The target is a bacterial histidine phosphotransferase: MADLDWNKEFALEQADDDAALLGELLDIFKDSMISDLAAMKTGMDAGNAAQACEAAHSVKGAALSLGIVGISDVALAIEKDCRAGSLEICKKKYPLLLELQEELKKL

The starting nanobody, numbered sequentially along its chain: QVQLVETGGGLVQPGGSLRLSCTASGFSVRLEWMTWYRQAPGKQRELVAVITGRGDITNYTDSVRGRFTISRDNTKNMVYLQMNSLKPEDTAVYYCNVLGDRSWGQGTQVTVSS

In silico complex, binder last:
Amino acid sequence: MADLDWNKEFALEQADDDAALLGELLDIFKDSMISDLAAMKTGMDAGNAAQACEAAHSVKGAALSLGIVGISDVALAIEKDCRAGSLEICKKKYPLLLELQEELKKL
Amino acid sequence: QVQLVETGGGLVQPGGSLRLSCTASGFSVRLEWMTWYRQAPGKQRELVAVITGRGDITNYTDSVRGRFTISRDNTKNMVYLQMNSLKPEDTAVYYCNVLGDRSWGQGTQVTVSS
């Protein structure tokens, strides 16, 4: 089972200690992650490391801002590899991102 | 050098409209989650609106929902806040920023008189 490793106290600080606002930001992240993972898949399937890199950057930035370390760590690894022109880490870790996305939906 | 410059504030009557602009330099807004915050005198800064980097998904705090619209023009590297049906409680300095960044520009003053 994939672990979000969520730092909820950090996330609350990003939302000015407003739990309702934090919930809305998480809902936005759930939606944006759907789009980003679709773009990442398209890039991976087409051999387009730049597209996968942009999608990984987007996932990483949102996860970092919301304290979801399990997602940001995976996205960072993918981004670093894609920036070097490789899709090896993306192909290897994409299933883990899908598992993490399922865990994110439970929030 | 990274900068965000807010413009478009001013004095407006209740029920009026203003459009705020945020010009970014030194980085691209294209993939960033961009925000507008506001700070009224003596109050804490509050998040008003957010737009995601991919897909342009937007959200708003309840007090402005239906009245304010955040948008982005990636070709001009700008972010906007369209403010309609303005109320005196919207009076504040408005700031744009990247979500999670704590470095603030000068902001732009919006005053809704009455």

Every structure and binding outcome here is a computed prediction, and none has been measured.

## Trial 1: V50R

Problem: The binder's Val50, in CDR2, lightly brushes the target's Leu25 and Ile28. How does predicted binding shift, if at all, with V50R?

Solution: It shifts downward, so the starting design remains the parent sequence. The variant cannot be placed on the target with confidence. A long, charged arginine probably fits poorly beside these two hydrophobic side chains.

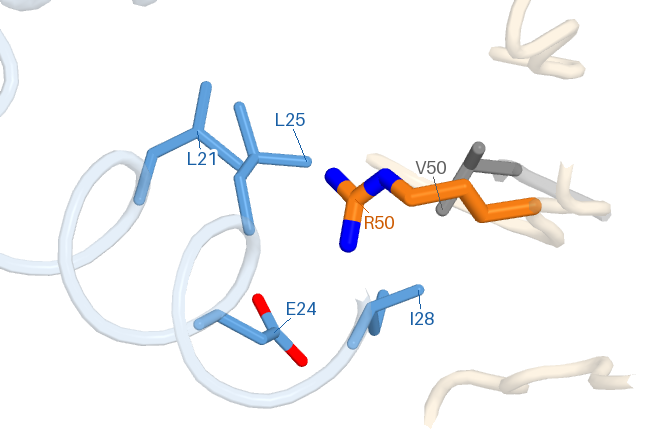
V50R, with the old side chain in gray, the new one in orange, and the target's Leu21, Glu24, Leu25 and Ile28 in blue. These views use one predicted model apiece and draw its polar contacts as dashes; the text goes by what most predictions agree on, which may be fewer bonds.

## Trial 2: L31Q

Problem: The binder's Leu31, in CDR1, rests against the target's Glu54 and His57. If the budget covers only variants with improved predicted binding, does L31Q qualify?

Solution: It doesn't; predicted binding is about flat, and leucine stays. Gln31 still lies against Glu54 but gives up the packing with His57, which suggests that this contact is dispensable.

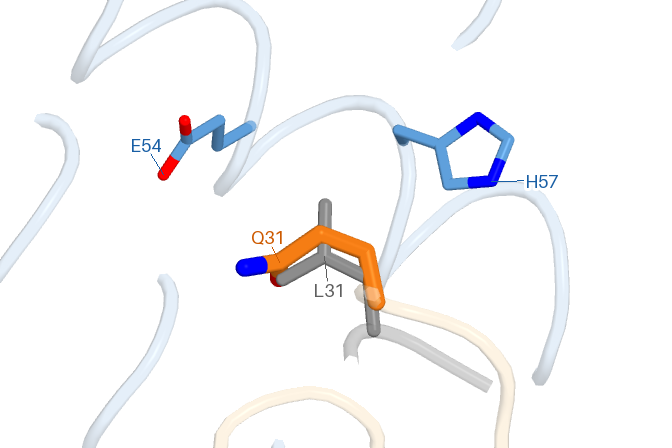
L31Q beside the target's Glu54 and His57.

## Trial 3: G100S

Problem: The binder's Gly100, in CDR3, grazes the target's Gln14 and Ser65. Relative to the parent sequence, is G100S predicted to be a tighter or a looser binder?

Solution: Neither; expected affinity roughly matches, and glycine stays. Ser100 settles against Ser65, but the binder's Leu99 loses its backbone hydrogen bond to that residue, and the binder's Leu47 loses its packing with the target's Leu25. Gain and losses may cancel.

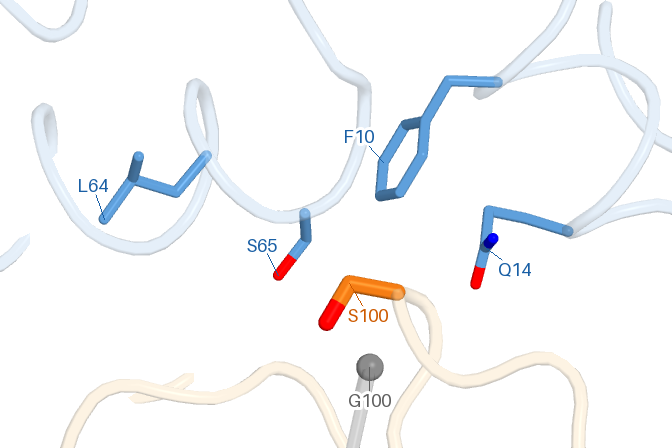
G100S with the target's Phe10, Gln14, Leu64 and Ser65.

## Trial 4: W33S

Problem: The binder's Trp33, in CDR1, nestles against the target's Ile28, Phe29 and Ala62. Which way, if either, does W33S move predicted binding?

Solution: It moves downward, and tryptophan stays. No reliable bound arrangement emerges. The broad indole ring covers a hydrophobic patch that a small, polar serine is unlikely to fill.

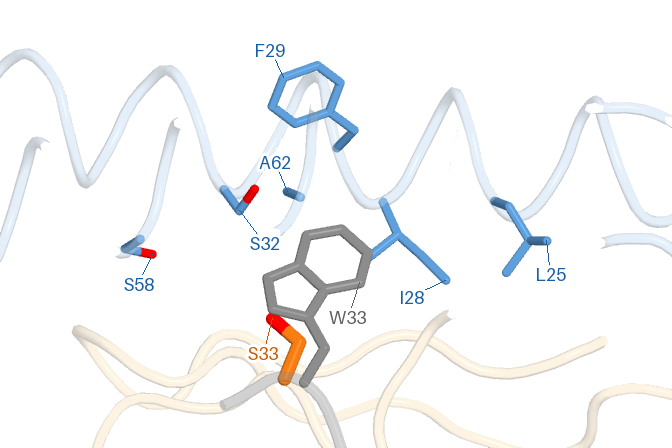
W33S among target residues including Ile28, Phe29 and Ala62.

## Trial 5: L99K

Problem: The binder's Leu99, in CDR3, leans on the target's Ser65 and forms a backbone hydrogen bond to it. Does L99K qualify as a predicted improvement?

Solution: It doesn't; modelled binding goes down, and the parent sequence stands. The variant's placement is too uncertain to assign contacts. One plausible cost is that lysine brings a charge close to the target surface, where it may shed water without finding a partner.

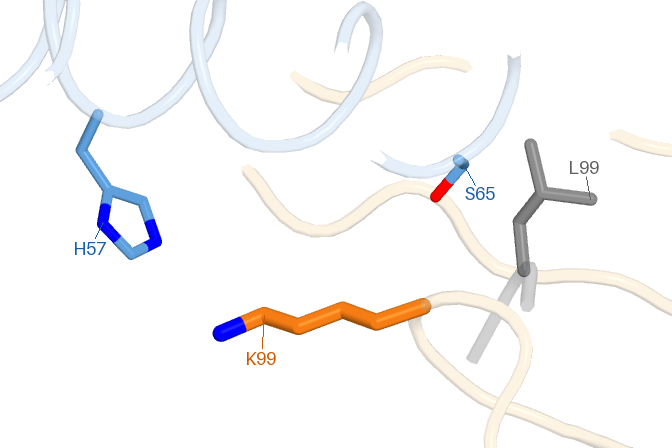
L99K, laid onto the earlier design's pose, near the target's His57 and Ser65.

## Trial 6: R54G

Problem: The binder's Arg54, in CDR2, forms a salt bridge with the target's Asp36. Is R54G expected to bind more tightly or more loosely than the parent sequence?

Solution: Neither; computed affinity is about the same, and arginine stays. Gly54 has no lasting contact, and the binder's Leu47 loses its packing with the target's Leu21 and Leu25. These losses do not explain the level result, though an exposed salt bridge often contributes little.

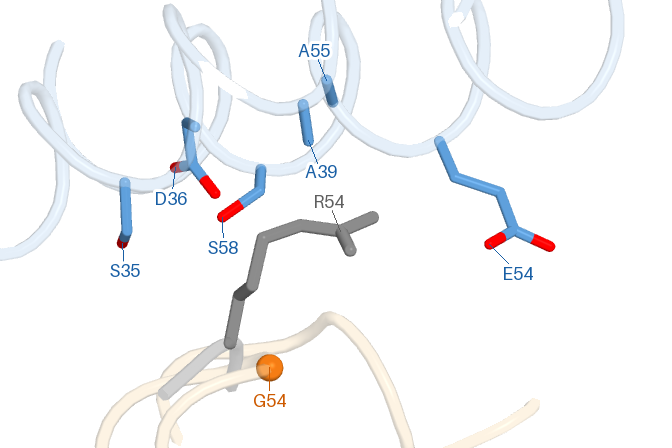
R54G near target residues including Ser35, Asp36 and Ser58.

## Trial 7: R54K

Problem: R54K keeps a positive charge where the binder's Arg54 pairs with the target's Asp36. Does predicted binding shift?

Solution: It doesn't shift appreciably, and the replacement is dropped. Lys54 only skims the target's Ser35, without the salt bridge, and the binder's Leu47 no longer rests on the target's Leu25. As with glycine, the bridge appears nonessential in this parent sequence.

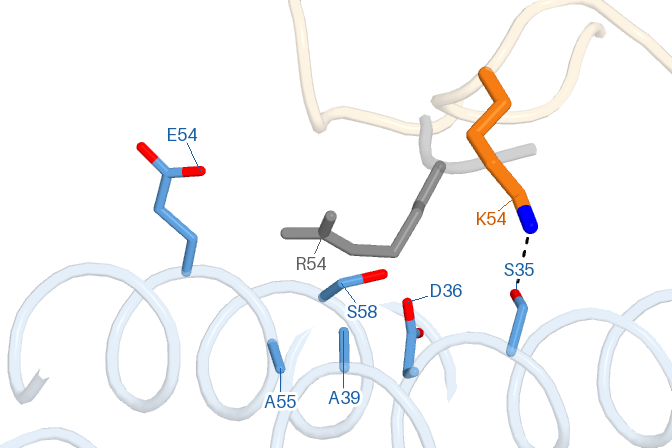
R54K with target residues including Ser35, Asp36 and Ala39.

## Trial 8: R30S/I57L

Problem: The binder's Arg30, in CDR1, forms a salt bridge with the target's Glu54, while its Ile57, in CDR2, just reaches the target's Ile28, Asp31 and Ser32. On a budget reserved for predicted gains, does R30S/I57L qualify?

Solution: It doesn't; modelled binding is essentially flat, and neither replacement is kept. Ser30 makes no persistent contact, while Leu57 fits against Asp31 and Ser32. Closer packing may offset the lost bridge, but the two effects cannot be separated here.

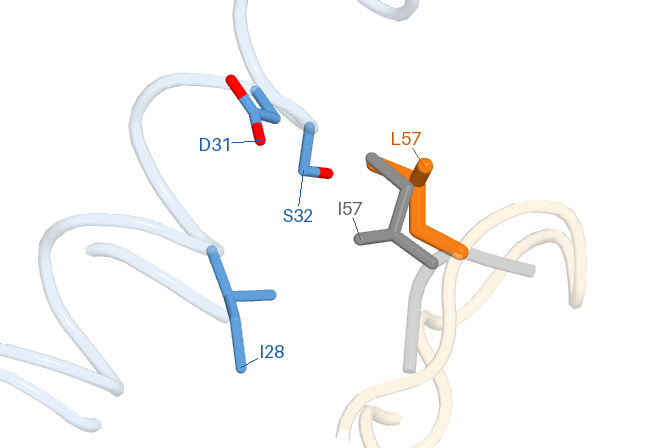
I57L beside the target's Ile28, Asp31 and Ser32.

## Trial 9: E32I

Problem: The binder's Glu32, in CDR1, makes glancing contact with the target's His57. Is E32I a tighter or a looser binder in the prediction?

Solution: Looser, so glutamate stays. The model finds no dependable placement for the variant. So faint an original contact hardly explains this, but a carboxylate can accept a hydrogen bond from histidine, and isoleucine cannot.

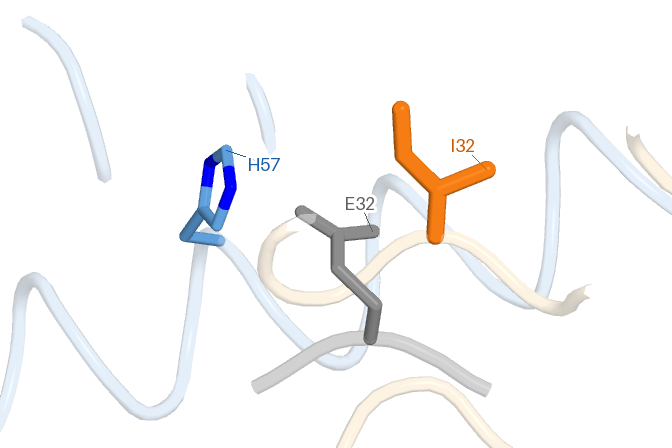
E32I next to the target's His57.

## Trial 10: G100T

Problem: G100T puts a branched side chain on the binder where Gly100 lightly meets the target's Gln14 and Ser65. How does computed binding respond?

Solution: It stays about level, and glycine remains. Thr100 presses against Ser65, while the binder loses the Leu99 backbone hydrogen bond to Ser65 and the Leu47 packing with the target's Leu25. This looks like the same even trade that serine makes.

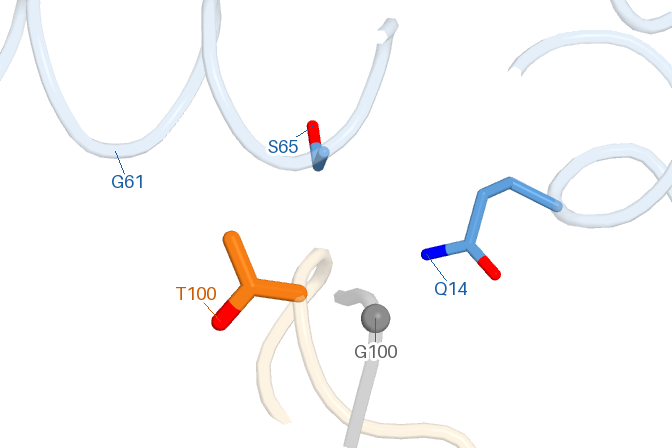
G100T with the target's Gln14, Gly61 and Ser65.

## Trial 11: G55S

Problem: The binder's Gly55, in CDR2, has no consistent contact with the target. If only predicted improvements are funded, does G55S qualify?

Solution: It qualifies; predicted binding goes up greatly, and the variant becomes the parent sequence. Ser55 itself only grazes the target's Ser32 and Ser35. However, the binder's Arg54 gains hydrogen bonds to the side chain and backbone of Ser35, and its Gly100 gains a backbone hydrogen bond to the target's Gln14. Serine is less flexible than glycine and may steady the loop in a shape that presents Arg54 well.

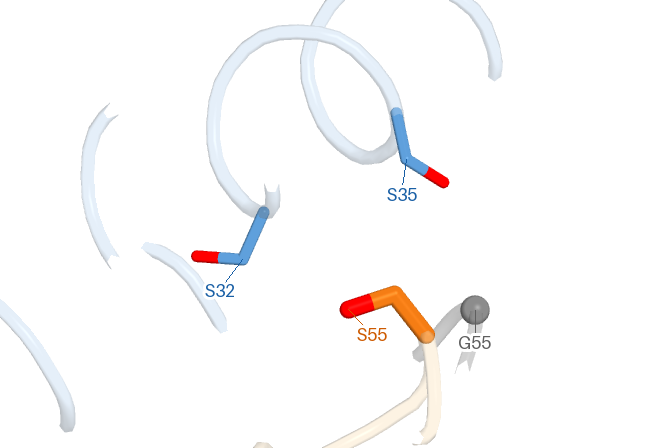
G55S near the target's Ser32 and Ser35.

## Trial 12: R102A

Problem: The binder's Arg102, in CDR3, now forms a salt bridge with the target's Glu13. Relative to the new parent sequence, is R102A predicted to be tighter or looser?

Solution: Neither; expected affinity is similar, and arginine stays. Ala102 does not engage the target in any sustained way. The bridge probably adds little because water competes for both charges.

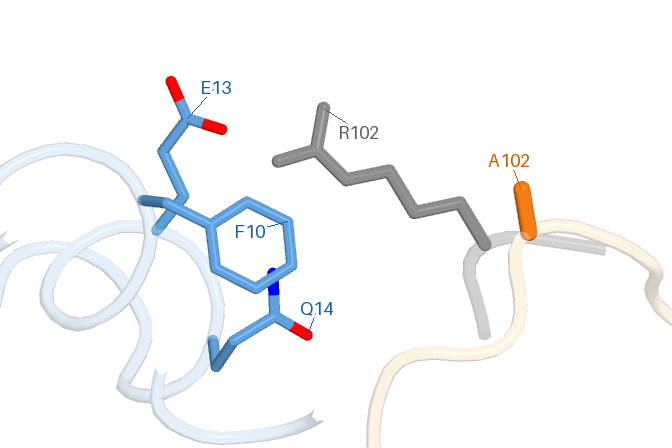
R102A with the target's Phe10, Glu13 and Gln14.

## Trial 13: V50P/D56G

Problem: In the binder's CDR2, Val50 brushes the target's Leu25 and Ile28, and Asp56 has no regular partner on the target. How does predicted binding shift, if at all, with V50P/D56G?

Solution: It shifts sharply upward, and both replacements join G55S in the parent sequence. Pro50 makes the same light contacts as valine, and Gly56 remains unengaged. The binder's Arg54 gains a backbone hydrogen bond to the target's Ser58. In the binder's framework, Tyr37 loses a hydrogen bond to the target's Gln14 backbone, and Leu47 loses its packing with the target's Leu21.

The contacts alone do not explain so large a gain. Rigid proline and flexible glycine may reshape CDR2, but neither can be credited separately.

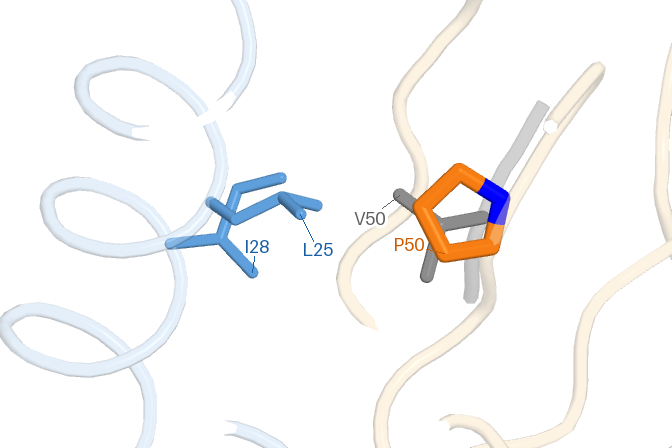
V50P beside the target's Leu25 and Ile28.

## Trial 14: R30I

Problem: The binder's Arg30 still makes its salt bridge with the target's Glu54. Does R30I earn a place in a budget limited to predicted gains?

Solution: It doesn't; modelled binding falls steeply, and arginine stays. Ile30 finds no stable contact. The binder also loses the Thr52 packing with the target's Ser32 and the Arg54 hydrogen bonds to the target's Ser35. The bridge may help hold CDR2 in position. Its loss is tolerated in R30S/I57L, so the cost could depend on the parent sequence, the accompanying replacement or the choice of isoleucine.

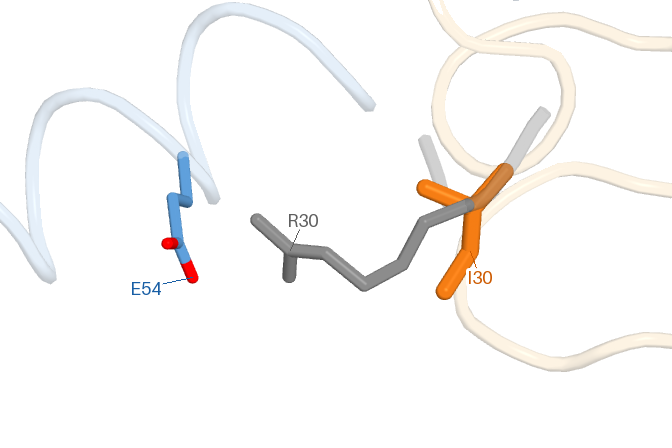
R30I near the target's Glu54.

## Trial 15: G100P

Problem: The binder's Gly100 now sits at the fringe of the target's Phe10 and Gln14. Is G100P modelled as tighter or looser than the parent sequence?

Solution: Looser, and glycine stays. Pro100 lies against the target's Leu64, and the binder's Leu47 regains its packing with the target's Leu21, so the contacts do not account for the decline. Since serine and threonine are tolerated in an earlier parent sequence, proline's restricted backbone or missing amide hydrogen may be responsible.

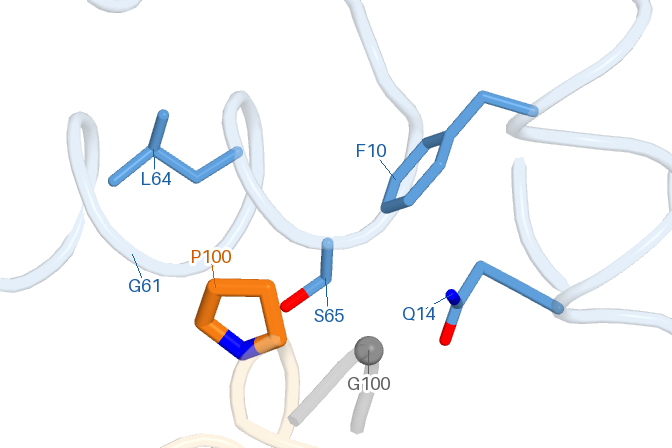
G100P among target residues including Phe10, Gln14 and Leu64.

## Trial 16: L99Y

Problem: The binder's Leu99 meets the target's Ser65 through packing and a backbone hydrogen bond. Which way, if either, does L99Y shift predicted binding?

Solution: It shifts upward, and L99Y enters the parent sequence. Tyr99 trades the Ser65 contacts for packing with the target's Gly61 and Leu64. The binder's Glu32 and Trp33 settle against the target's His57 and Ser65, respectively, and its Tyr37 recovers the hydrogen bond to the target's Gln14 backbone. The binder's Ser55 loses packing with the target's Ser32. Having no side chain, Gly61 leaves a shallow spot on the helix that probably suits a flat ring better than leucine or charged lysine.

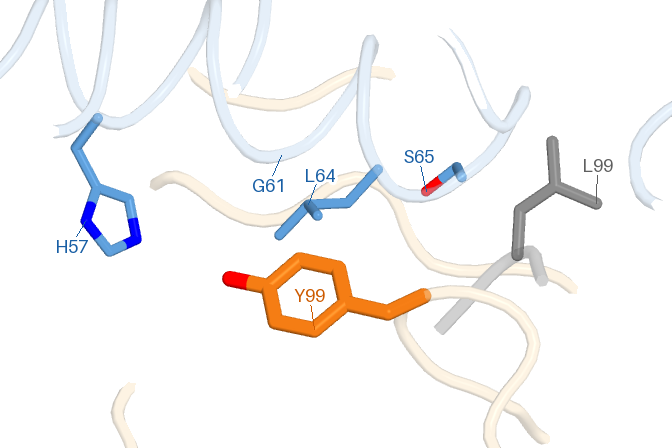
L99Y, with the old binder laid onto the new pose, near the target's His57, Gly61, Leu64 and Ser65.

## Trial 17: R30Q/S55D

Problem: The binder's Arg30 pairs with the target's Glu54, and its Ser55 now forms a hydrogen bond to the target's Ser32. Does R30Q/S55D qualify as a predicted improvement?

Solution: It doesn't; computed binding goes far down, and both replacements are dropped. Gln30 only skims Glu54, and Asp55 only grazes the target's Ser32 and Ser35. The binder's Tyr99 gains packing with the target's Gln14 and Leu25 and a backbone hydrogen bond to the target's Ser65. Meanwhile, the binder's Glu32 loses packing with the target's His57, and its Tyr37 loses hydrogen bonds to Gln14. Both replacements make the binder more negative near an acidic surface, a likely penalty, although their shares are unknown.

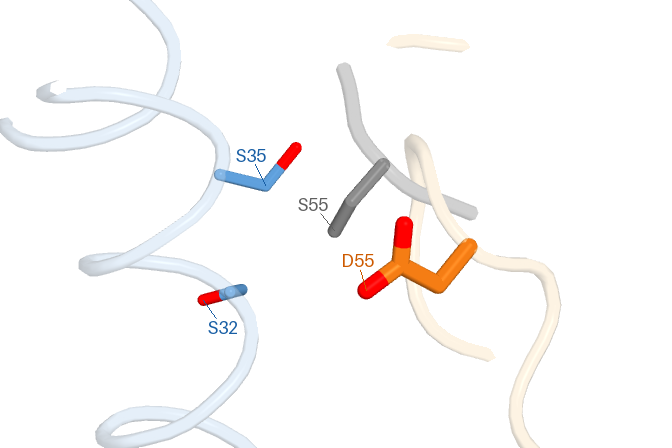
S55D beside the target's Ser32 and Ser35.

## Trial 18: E32Y

Problem: The binder's Glu32 now lies against the target's His57 and forms a hydrogen bond to it. Is E32Y predicted to be tighter or looser than the parent sequence?

Solution: Far looser, and glutamate stays. The variant has no trustworthy modelled position on the target. Together with E32I, this suggests that the site favors a carboxylate beside His57 over a bulky, uncharged side chain.

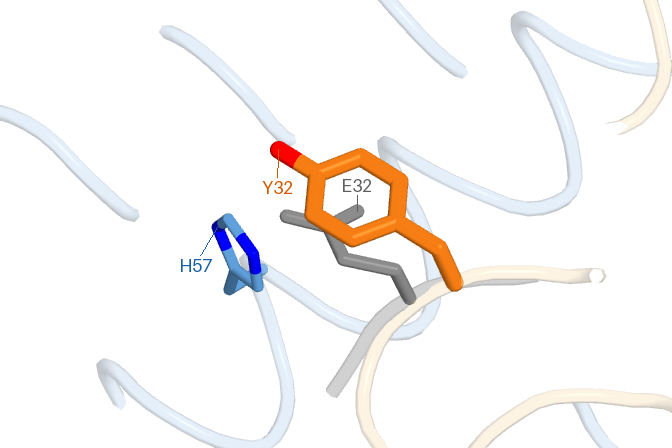
E32Y next to the target's His57.

## What this target wants

The best design carries V50P/G55S/D56G/L99Y and is predicted to bind far better than the start, with a confidently modelled interface: QVQLVETGGGLVQPGGSLRLSCTASGFSVRLEWMTWYRQAPGKQRELVAPITGRSGITNYTDSVRGRFTISRDNTKNMVYLQMNSLKPEDTAVYYCNVYGDRSWGQGTQVTVSS

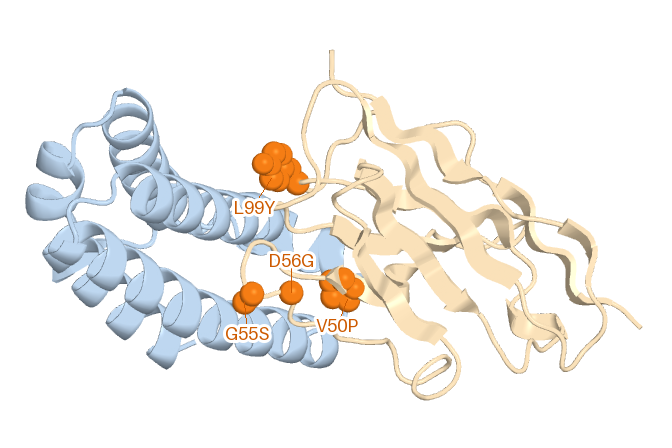
The whole final complex, with the target in pale blue, the binder in pale orange and the side chains that differ from the start as orange spheres.

The predictions favor a hydrophobic center. The binder's Trp33 supplies a large aromatic ring over the target's Ile28, Phe29 and Ala62, while its Leu47, Pro50 and Ile57 extend nonpolar cover across the target's Leu21, Leu25 and Ile28. Another binder ring, Tyr99, suits the target's Gly61 and Leu64.

Around this center, they favor matched polar partners: the binder's positive Arg30 for the target's Glu54, its acidic Glu32 for the target's His57, and its small Ser55 for the target's Ser32. The shape of CDR2 also seems important, since the largest predicted gains come from G55S and the V50P/D56G pair, which at first make little direct contact.

In the binder, Leu31 and Arg102 appear more forgiving. So does Arg54, although it is replaced only before it gains its hydrogen bonds. Position 100 accepts serine or threonine without predicted benefit.

The predictions disfavor arginine at binder position 50, lysine at 99, serine at 33, isoleucine or tyrosine at 32, and proline at 100. Once CDR2 carries its replacements, they also strongly disfavor R30I and the combined R30Q/S55D.